Swapping side chains on a nanobody against Profilin-1

The target was Profilin-1 from Caenorhabditis elegans: MSGWNAYIDTMTAAAPSIKRCAIVGAADGSVWARTEADNVFKASEEELKTFVALFNDVTQVPAKGADIEGVHYVVPRTEESLIFGKKENTGFFAVKTKSAVLIAVYEGPNEVAAQVRKAVESMQTYLNNAGY

The starting nanobody, numbered sequentially rather than by an antibody scheme, was: EVQLVESGGGLVQPGRSLTLSCAASGFTFSNYPSGWYRQAPGKQRELVALIDRDVTIYADSVKGRFTISRDNAKNSIYLQMNSLRPEDTALYYCAKPTRRGGGRPPIVEFYWGQGTQVTVSS

Folding the sequences together gives this model.
Amino acid sequence: MSGWNAYIDTMTAAAPSIKRCAIVGAADGSVWARTEADNVFKASEEELKTFVALFNDVTQVPAKGADIEGVHYVVPRTEESLIFGKKENTGFFAVKTKSAVLIAVYEGPNEVAAQVRKAVESMQTYLNNAGY
Amino acid sequence: EVQLVESGGGLVQPGRSLTLSCAASGFTFSNYPSGWYRQAPGKQRELVALIDRDVTIYADSVKGRFTISRDNAKNSIYLQMNSLRPEDTALYYCAKPTRRGGGRPPIVEFYWGQGTQVTVSS
């Protein structure tokens, strides 16, 4: 088991409402780890390259939205290292660390979003402190 | 040489408390993110709690019952386990990630202790 899979497991354990998630390289979108089996994170390599590049200028993302797993999301807000996307009863949070982007896709009402955000941001801080 | 030594496990009744300890040598906890994992028979190792300077992460199944902490003077981390349930029965491991050589992705491995057994039964 790669050590990156342990961090996937950490996020899903901390926020069970996360349905799928991945850790990808910030430079190229390469998949370092993802949820597998019954909850496979199914973003293509090309889509992930485009997605991580959004962090080069997050201020332009709300006007364009974002695509992940072939799904287009409205992006109501961003922060320097965070993108929040919504579509109907689903959403995602993505955060950038020094070398990676963490992506968590969840389903549920808006009350769930706070739990998912906290889990993803805590992992962001943890990985940044570890030098990733 | 990094070593992690867990202690404090035992047999307890449901509803009771235990405190686990992990003493480290070969590195300083204050400089590294660290945590507790557990493994029940026939199951995969799972997160219990992680700690670094200003952030803690808990598995949802233990939130409100378990507390991770660090004592820098003793170079140790602790897990206070309250309101124990039979499903908390497991071998509990202290762990710290290491940074190993480059690559894409970077290789991440963990240093693990030998574990301390917690058994919760009537």

Nothing here was measured in an experiment; all structures and effects on binding are computational predictions.

The first trial put histidine in place of the binder's Ile57, phenylalanine in place of Pro97 and leucine in place of Pro105. Together they were expected to hurt badly. Ile57 in CDR2 had rested against the target's Thr10, Ser122, Met123 and Tyr126, while in CDR3 Pro97 had grazed target Tyr7 and Tyr126, and Pro105 had met target Trp32. The variant could not be placed reliably, leaving the cause unresolved.

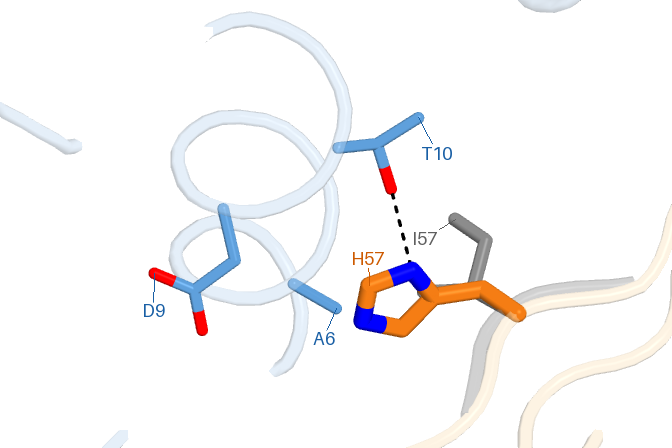
Binder Ile57 (gray) and its histidine replacement (orange) with target Ala6, Asp9 and Thr10 (blue), the old binder overlaid on the new pose. Only one of the repeated predictions is pictured each time, with dashes for its possible hydrogen bonds; the text goes by what most predictions agree on, which may be fewer bonds.

Trial 2 placed isoleucine at the binder's Pro97 and phenylalanine at Arg99, both in CDR3. Affinity was expected to stay about the same. Ile97 remained as peripheral as the proline, but Phe99 reached beyond target Tyr132 to Trp4, Tyr7, Leu127 and Ala130. Elsewhere, binder Asp52 let go of target Asn129, perhaps offsetting the wider nonpolar contact. Neither swap was kept.

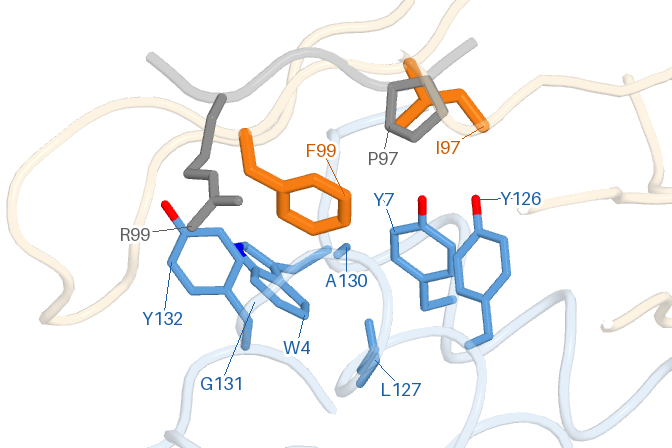
Phenylalanine for binder Arg99 and isoleucine for Pro97, with target Trp4, Tyr7, Tyr126, Leu127 and Tyr132.

Trial 3 made one CDR2 swap, tyrosine in place of Asp52, which was expected to hurt, though with some doubt. The aspartate had hydrogen-bonded to target Asn129; the tyrosine bonded to that residue's backbone and also lay against target Tyr126. However, binder Arg53 lost its own bond to Asn129, and binder Val55 left target Ser122. The larger ring may have unsettled its neighbors, and the starting design stayed.

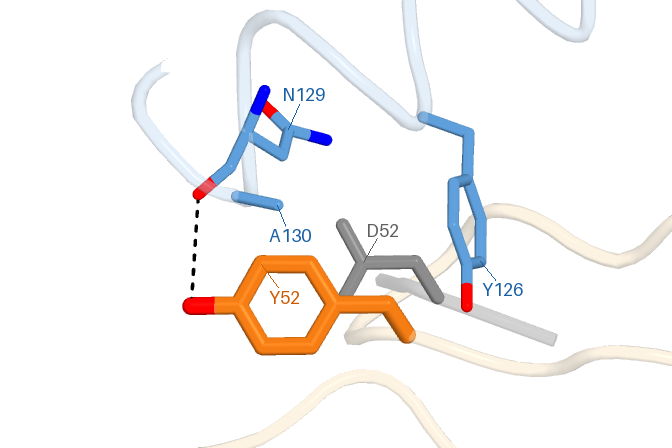
Tyrosine in place of binder Asp52, with target Tyr126, Asn129 and Ala130.

In trial 4, serine replaced Arg53 in CDR2 and tyrosine replaced Phe110 in CDR3. The pair was tentatively expected to reduce affinity. The short serine gave up arginine's hydrogen bond to target Asn129 and found no lasting partner. Phe110 had covered target Gly3, Ala6 and Tyr7, whereas the more polar tyrosine met Ser2 and Ala6. Either change could have been costly, and both were dropped.

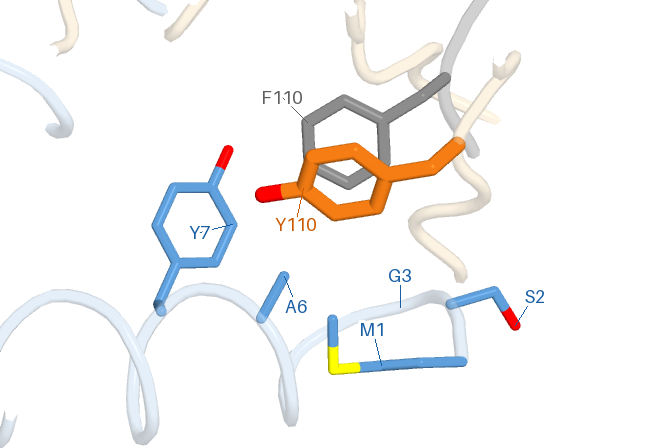
Tyrosine in place of binder Phe110, with target Ser2, Gly3, Ala6 and Tyr7.

Trial 5 combined serine for Arg53, isoleucine for Val55 and tryptophan for Tyr58, all in CDR2. Little change in affinity was expected. Ser53 again lost the bond to target Asn129, while Ile55 kept target Ser122 and traded Thr125 for Tyr126. Trp58, like the tyrosine, only brushed target Ala14, so its extra surface went largely unused. The starting design remained the running best.

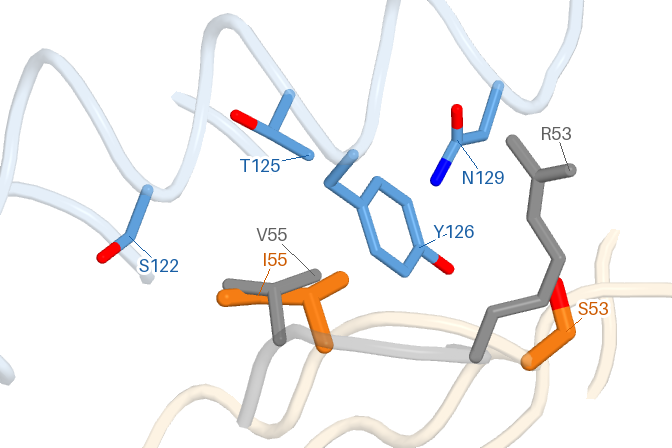
Isoleucine for binder Val55 and serine for Arg53, with target Ser122, Thr125, Tyr126 and Asn129.

Trial 6 put valine in place of the binder's Asp52, threonine in place of Arg99 and glycine in place of Pro106. This was expected to reduce affinity sharply, and no dependable complex emerged. Asp52 had bonded to target Asn129, and Arg99 had touched target Tyr132. Pro106 in CDR3 had nestled among the target's Trp4, Trp32 and Tyr132, its backbone hydrogen-bonded to Trp4. Proline's rigid ring suits aromatic faces in a way glycine cannot, although that swap was not tested alone.

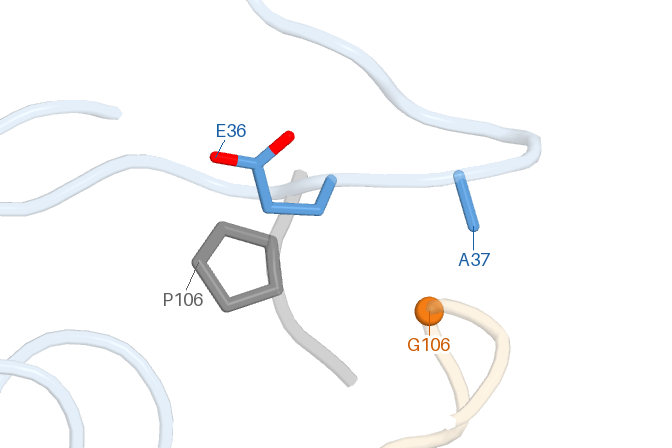
Glycine in place of binder Pro106, with target Glu36 and Ala37 and the old binder overlaid on the new pose.

Trial 7 paired tyrosine in place of the binder's Asp52 with glutamate in place of Pro97. The pair was expected to enhance affinity and became the running best. Tyr52 spread across target Tyr126, Asn129 and Ala130, and Glu97 hydrogen-bonded to target Tyr7, which proline had hardly reached. Since Tyr52 alone had probably hurt, the change at 97 appeared to make the difference in this setting, whether through the new bond or a freer backbone.

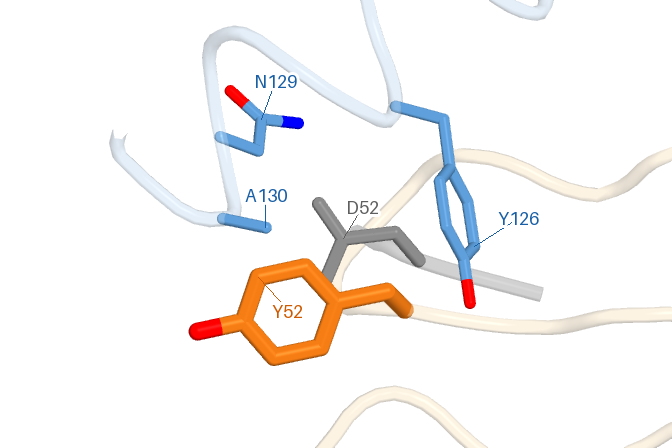
Tyrosine in place of binder Asp52, with target Tyr126, Asn129 and Ala130.

Building on that design, trial 8 introduced threonine for the binder's Arg53, histidine for Ile57 and threonine for Pro105. These swaps were expected to hurt and were discarded. Thr53 lost hold of target Asn129. His57 gained a hydrogen bond to target Ser122 but left Thr10, and Thr105 kept target Trp32 but not Trp4, which the proline also touched in the running best. One new polar bond apparently could not repay the lost contacts.

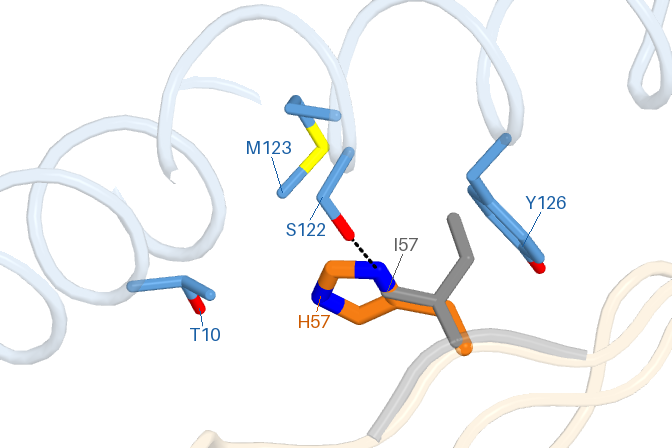
Histidine in place of binder Ile57, with target Thr10, Ser122, Met123 and Tyr126 and the old binder overlaid on the new pose.

Trial 9 tested serine in place of Ala59 in CDR2, which was expected to make little difference. Alanine had skimmed target Ala13 and Ala14, and serine settled more closely against Ala13. Binder Leu47 lost its contact with that same residue, suggesting an even exchange. The alanine stayed.

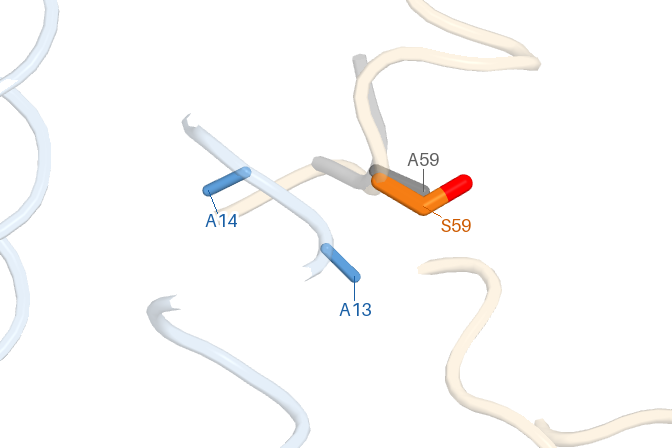
Serine in place of binder Ala59, with target Ala13 and Ala14.

In trial 10, leucine replaced the binder's Ile51, histidine replaced Val55 and asparagine replaced Pro106. The combination was expected to hurt severely. In CDR2, Ile51 had scarcely reached target Tyr126, while Val55 had leaned on target Thr125 and Tyr126. Asparagine offered a polar amide where proline had fitted among aromatic rings. That was a plausible liability, but the variant's position was too uncertain to check.

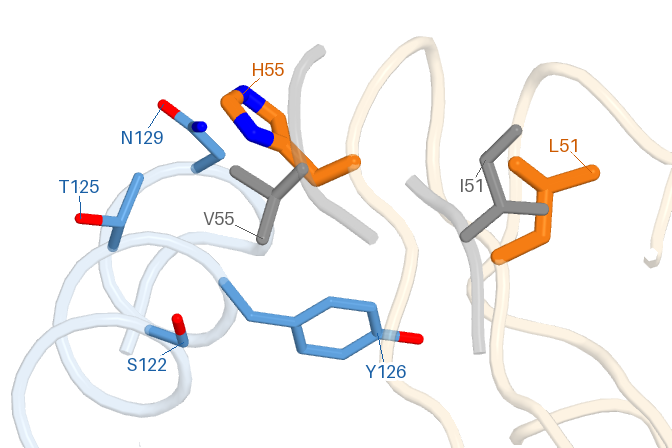
Histidine for binder Val55 and leucine for Ile51, with target Ser122, Thr125, Tyr126 and Asn129.

Trial 11 brought isoleucine in place of the binder's Tyr52 and glutamine in place of Val108. They were expected to reduce affinity greatly. Ile52 touched the same target residues as tyrosine had. In CDR3, Gln108 kept the backbone bond to target Gly3 and added a bond to Tyr132, but lost valine's close fit against Gly3 and Tyr7. An amide may suit that aromatic patch poorly, though these modest contact changes did not explain so large a drop.

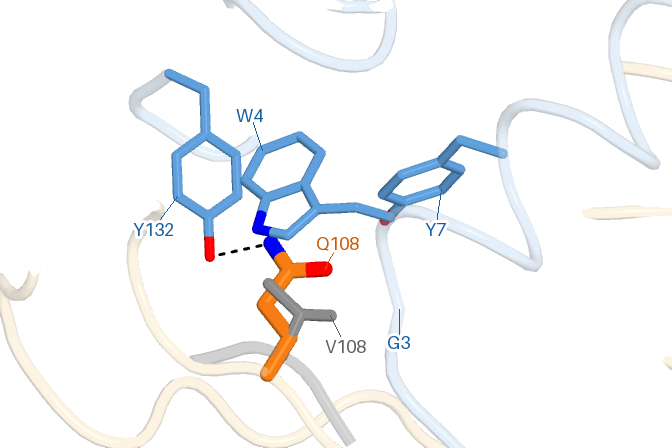
Glutamine in place of binder Val108, with target Gly3, Trp4, Tyr7 and Tyr132.

Trial 12 used lysine in place of the binder's Arg53 and isoleucine in place of Glu97. Affinity was expected to hold roughly steady, so the running best stood. Lysine, also long and positively charged, reproduced arginine's bond to the backbone of target Asn129. Ile97 surrendered the bond to target Tyr7, but new ones from binder Tyr37 to target Thr10 and from binder Arg99 to the backbone of target Gly131 may have compensated.

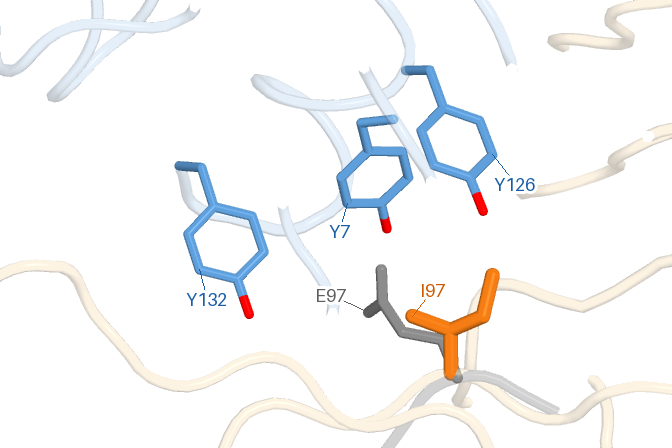
Isoleucine in place of binder Glu97, with target Tyr7, Tyr126 and Tyr132.

Trial 13 substituted threonine for the binder's Val55, glycine for Pro106 and leucine for Phe110. The set was expected to hurt heavily and gave no trustworthy binding arrangement. It added a hydroxyl where valine had met target Thr125 and Tyr126, removed the proline beside target Trp4, Trp32 and Tyr132, and took away the ring over target Gly3 and Ala6. Losing Pro106 had again coincided with a collapse, again alongside other swaps.

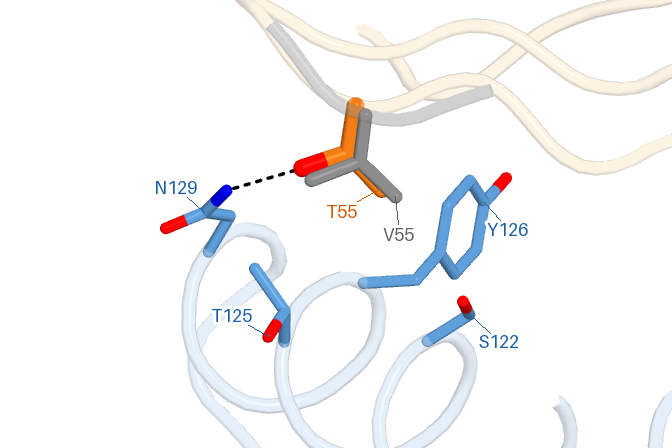
Threonine in place of binder Val55, with target Ser122, Thr125, Tyr126 and Asn129.

In trial 14, isoleucine replaced the binder's Glu97 and valine replaced Arg99. This was expected neither to help nor to hurt appreciably, and it was not kept. Ile97 again lacked the bond to target Tyr7, while Val99 still lay against target Tyr132 and bonded to it through the binder's backbone. Further along CDR3, Gly101 gained a backbone bond to target Tyr132 as Val108 lost its own to target Gly3, an apparently balanced trade.

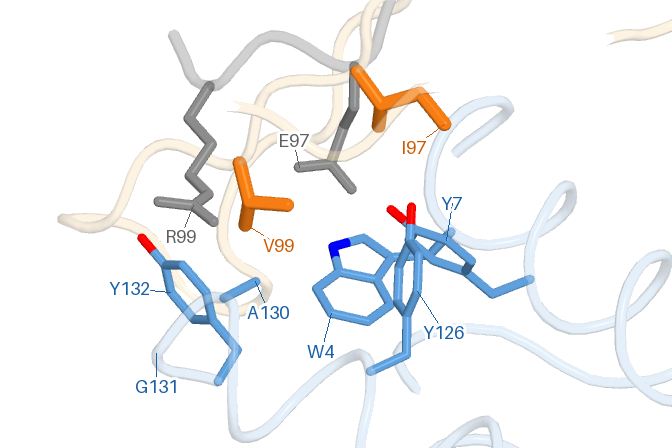
Valine for binder Arg99 and isoleucine for Glu97, with target Trp4, Tyr7, Tyr126 and Tyr132.

Trial 15 put lysine in place of the binder's Arg53, methionine in place of Arg99 and threonine in place of Arg100. The swaps were expected to help, and all three entered the running best. Lys53 preserved the contacts with target Asn129, and Thr100 just brushed target Tyr132, where arginine had had no stable partner. Met99 kept Tyr132 and extended to target Tyr7 and Ala130. Its flexible, nonpolar chain plausibly suited that surface, but binder Asp54 also gained a bond to Asn129, and no swap could be credited alone.

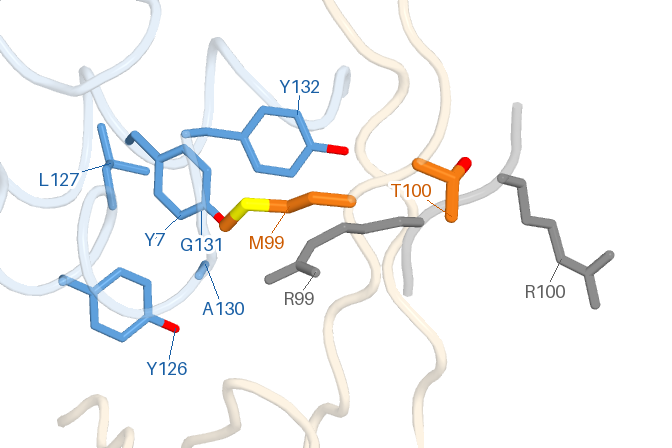
Methionine for binder Arg99 and threonine for Arg100, with target Tyr7, Leu127, Ala130 and Tyr132.

Trial 16 tried asparagine in place of the binder's Tyr52 and arginine in place of Met99. No real shift in affinity was expected, and neither swap was adopted. Arg99 withdrew from target Tyr7 and Ala130 but bonded to the backbone of Gly131. Asn52 left target Ala130 while hydrogen-bonding with Tyr126 and Asn129. These polar contacts may have made up for the lost nonpolar ones.

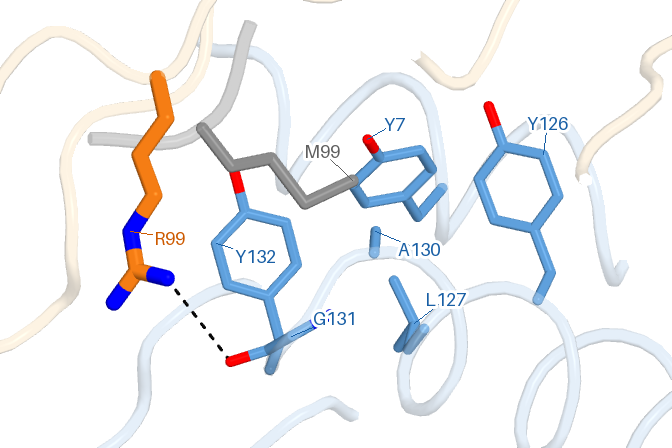
Arginine in place of binder Met99, with target Tyr7, Ala130, Gly131 and Tyr132.

Trial 17 placed methionine at the binder's Ala59 and tryptophan at Glu97. With some uncertainty, the pair was expected to reduce affinity, and it was set aside. Met59 reached target Ala13, and Trp97 bonded to target Tyr7 and Tyr126, as glutamate did in the running best. Yet binder Leu50 and Ile57 both came away from Tyr126, hinting that the bulky indole crowded the area.

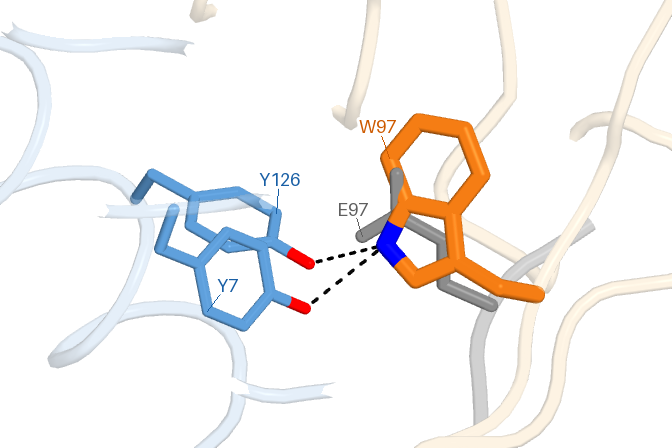
Tryptophan in place of binder Glu97, with target Tyr7 and Tyr126.

Trial 18 made a single swap, isoleucine in place of the binder's Glu97. It was expected to enhance affinity and became the running best. Glutamate's bonds to target Tyr7 and Tyr126 gave way to glancing contact, while binder Met99 shifted from target Ala130 to Trp4. The contacts alone did not explain the gain. Possibly a partly buried charge cost more than its bonds repaid once the binder's nearby arginines were gone, which would fit the neutral outcomes of trials 12 and 14, where at least one remained.

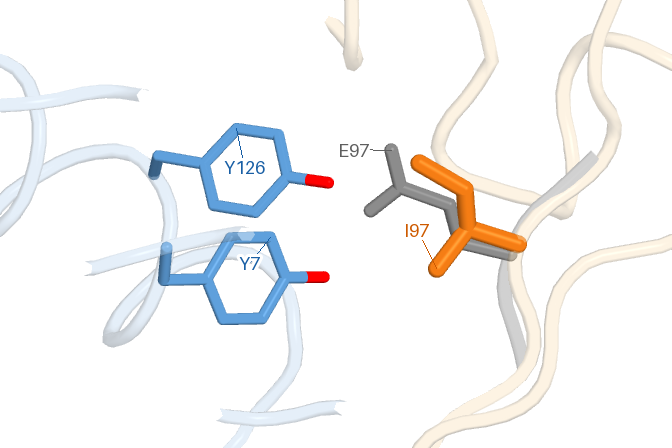
Isoleucine in place of binder Glu97, with target Tyr7 and Tyr126.

The best design overall carried Tyr52, Lys53, Ile97, Met99 and Thr100, and was predicted to bind far better than the start: EVQLVESGGGLVQPGRSLTLSCAASGFTFSNYPSGWYRQAPGKQRELVALIYKDVTIYADSVKGRFTISRDNAKNSIYLQMNSLRPEDTALYYCAKITMTGGGRPPIVEFYWGQGTQVTVSS

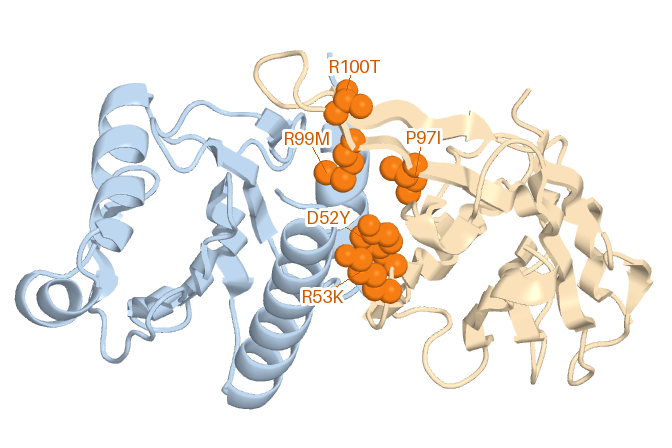
The whole final complex, with the target in pale blue, the binder in pale orange and side chains that differ from the start as orange spheres.

The predictions favored a binder that covered the target's aromatic residues with nonpolar side chains. In CDR3, that meant rigid prolines at 105 and 106 against target Trp4 and Trp32, a compact valine at 108 against target Gly3, Trp4 and Tyr7, and phenylalanine at 110 over target Ala6. The preferred pairing at binder positions 97 and 99 was a medium-sized, uncharged isoleucine beside a methionine reaching target Trp4, Tyr7, Leu127 and Tyr132, although both positions tolerated alternatives.

Along the target helix from Ser122 to Ala130, the predictions favored surrounding Tyr126 with the binder's nonpolar Pro33, Leu50, Val55 and Ile57. Tyr52 joined them, though its value depended on context, and a long lysine or arginine at binder position 53 reached target Asn129. The framework held the target's first helix, with Leu47 against target Thr10, and Asp60 and Lys63 bonded to the backbones of target Ala13 and Ala14.

The predictions argued most consistently against replacing binder Pro106. They also disfavored designs that replaced Pro105 or carried histidine at 57 or glutamine at 108, and probably those with tryptophan at 97 or tyrosine at 110, although all these warnings came from combined swaps. An extra hydrogen bond was no dependable sign of improvement, particularly when it came at the expense of a close nonpolar fit.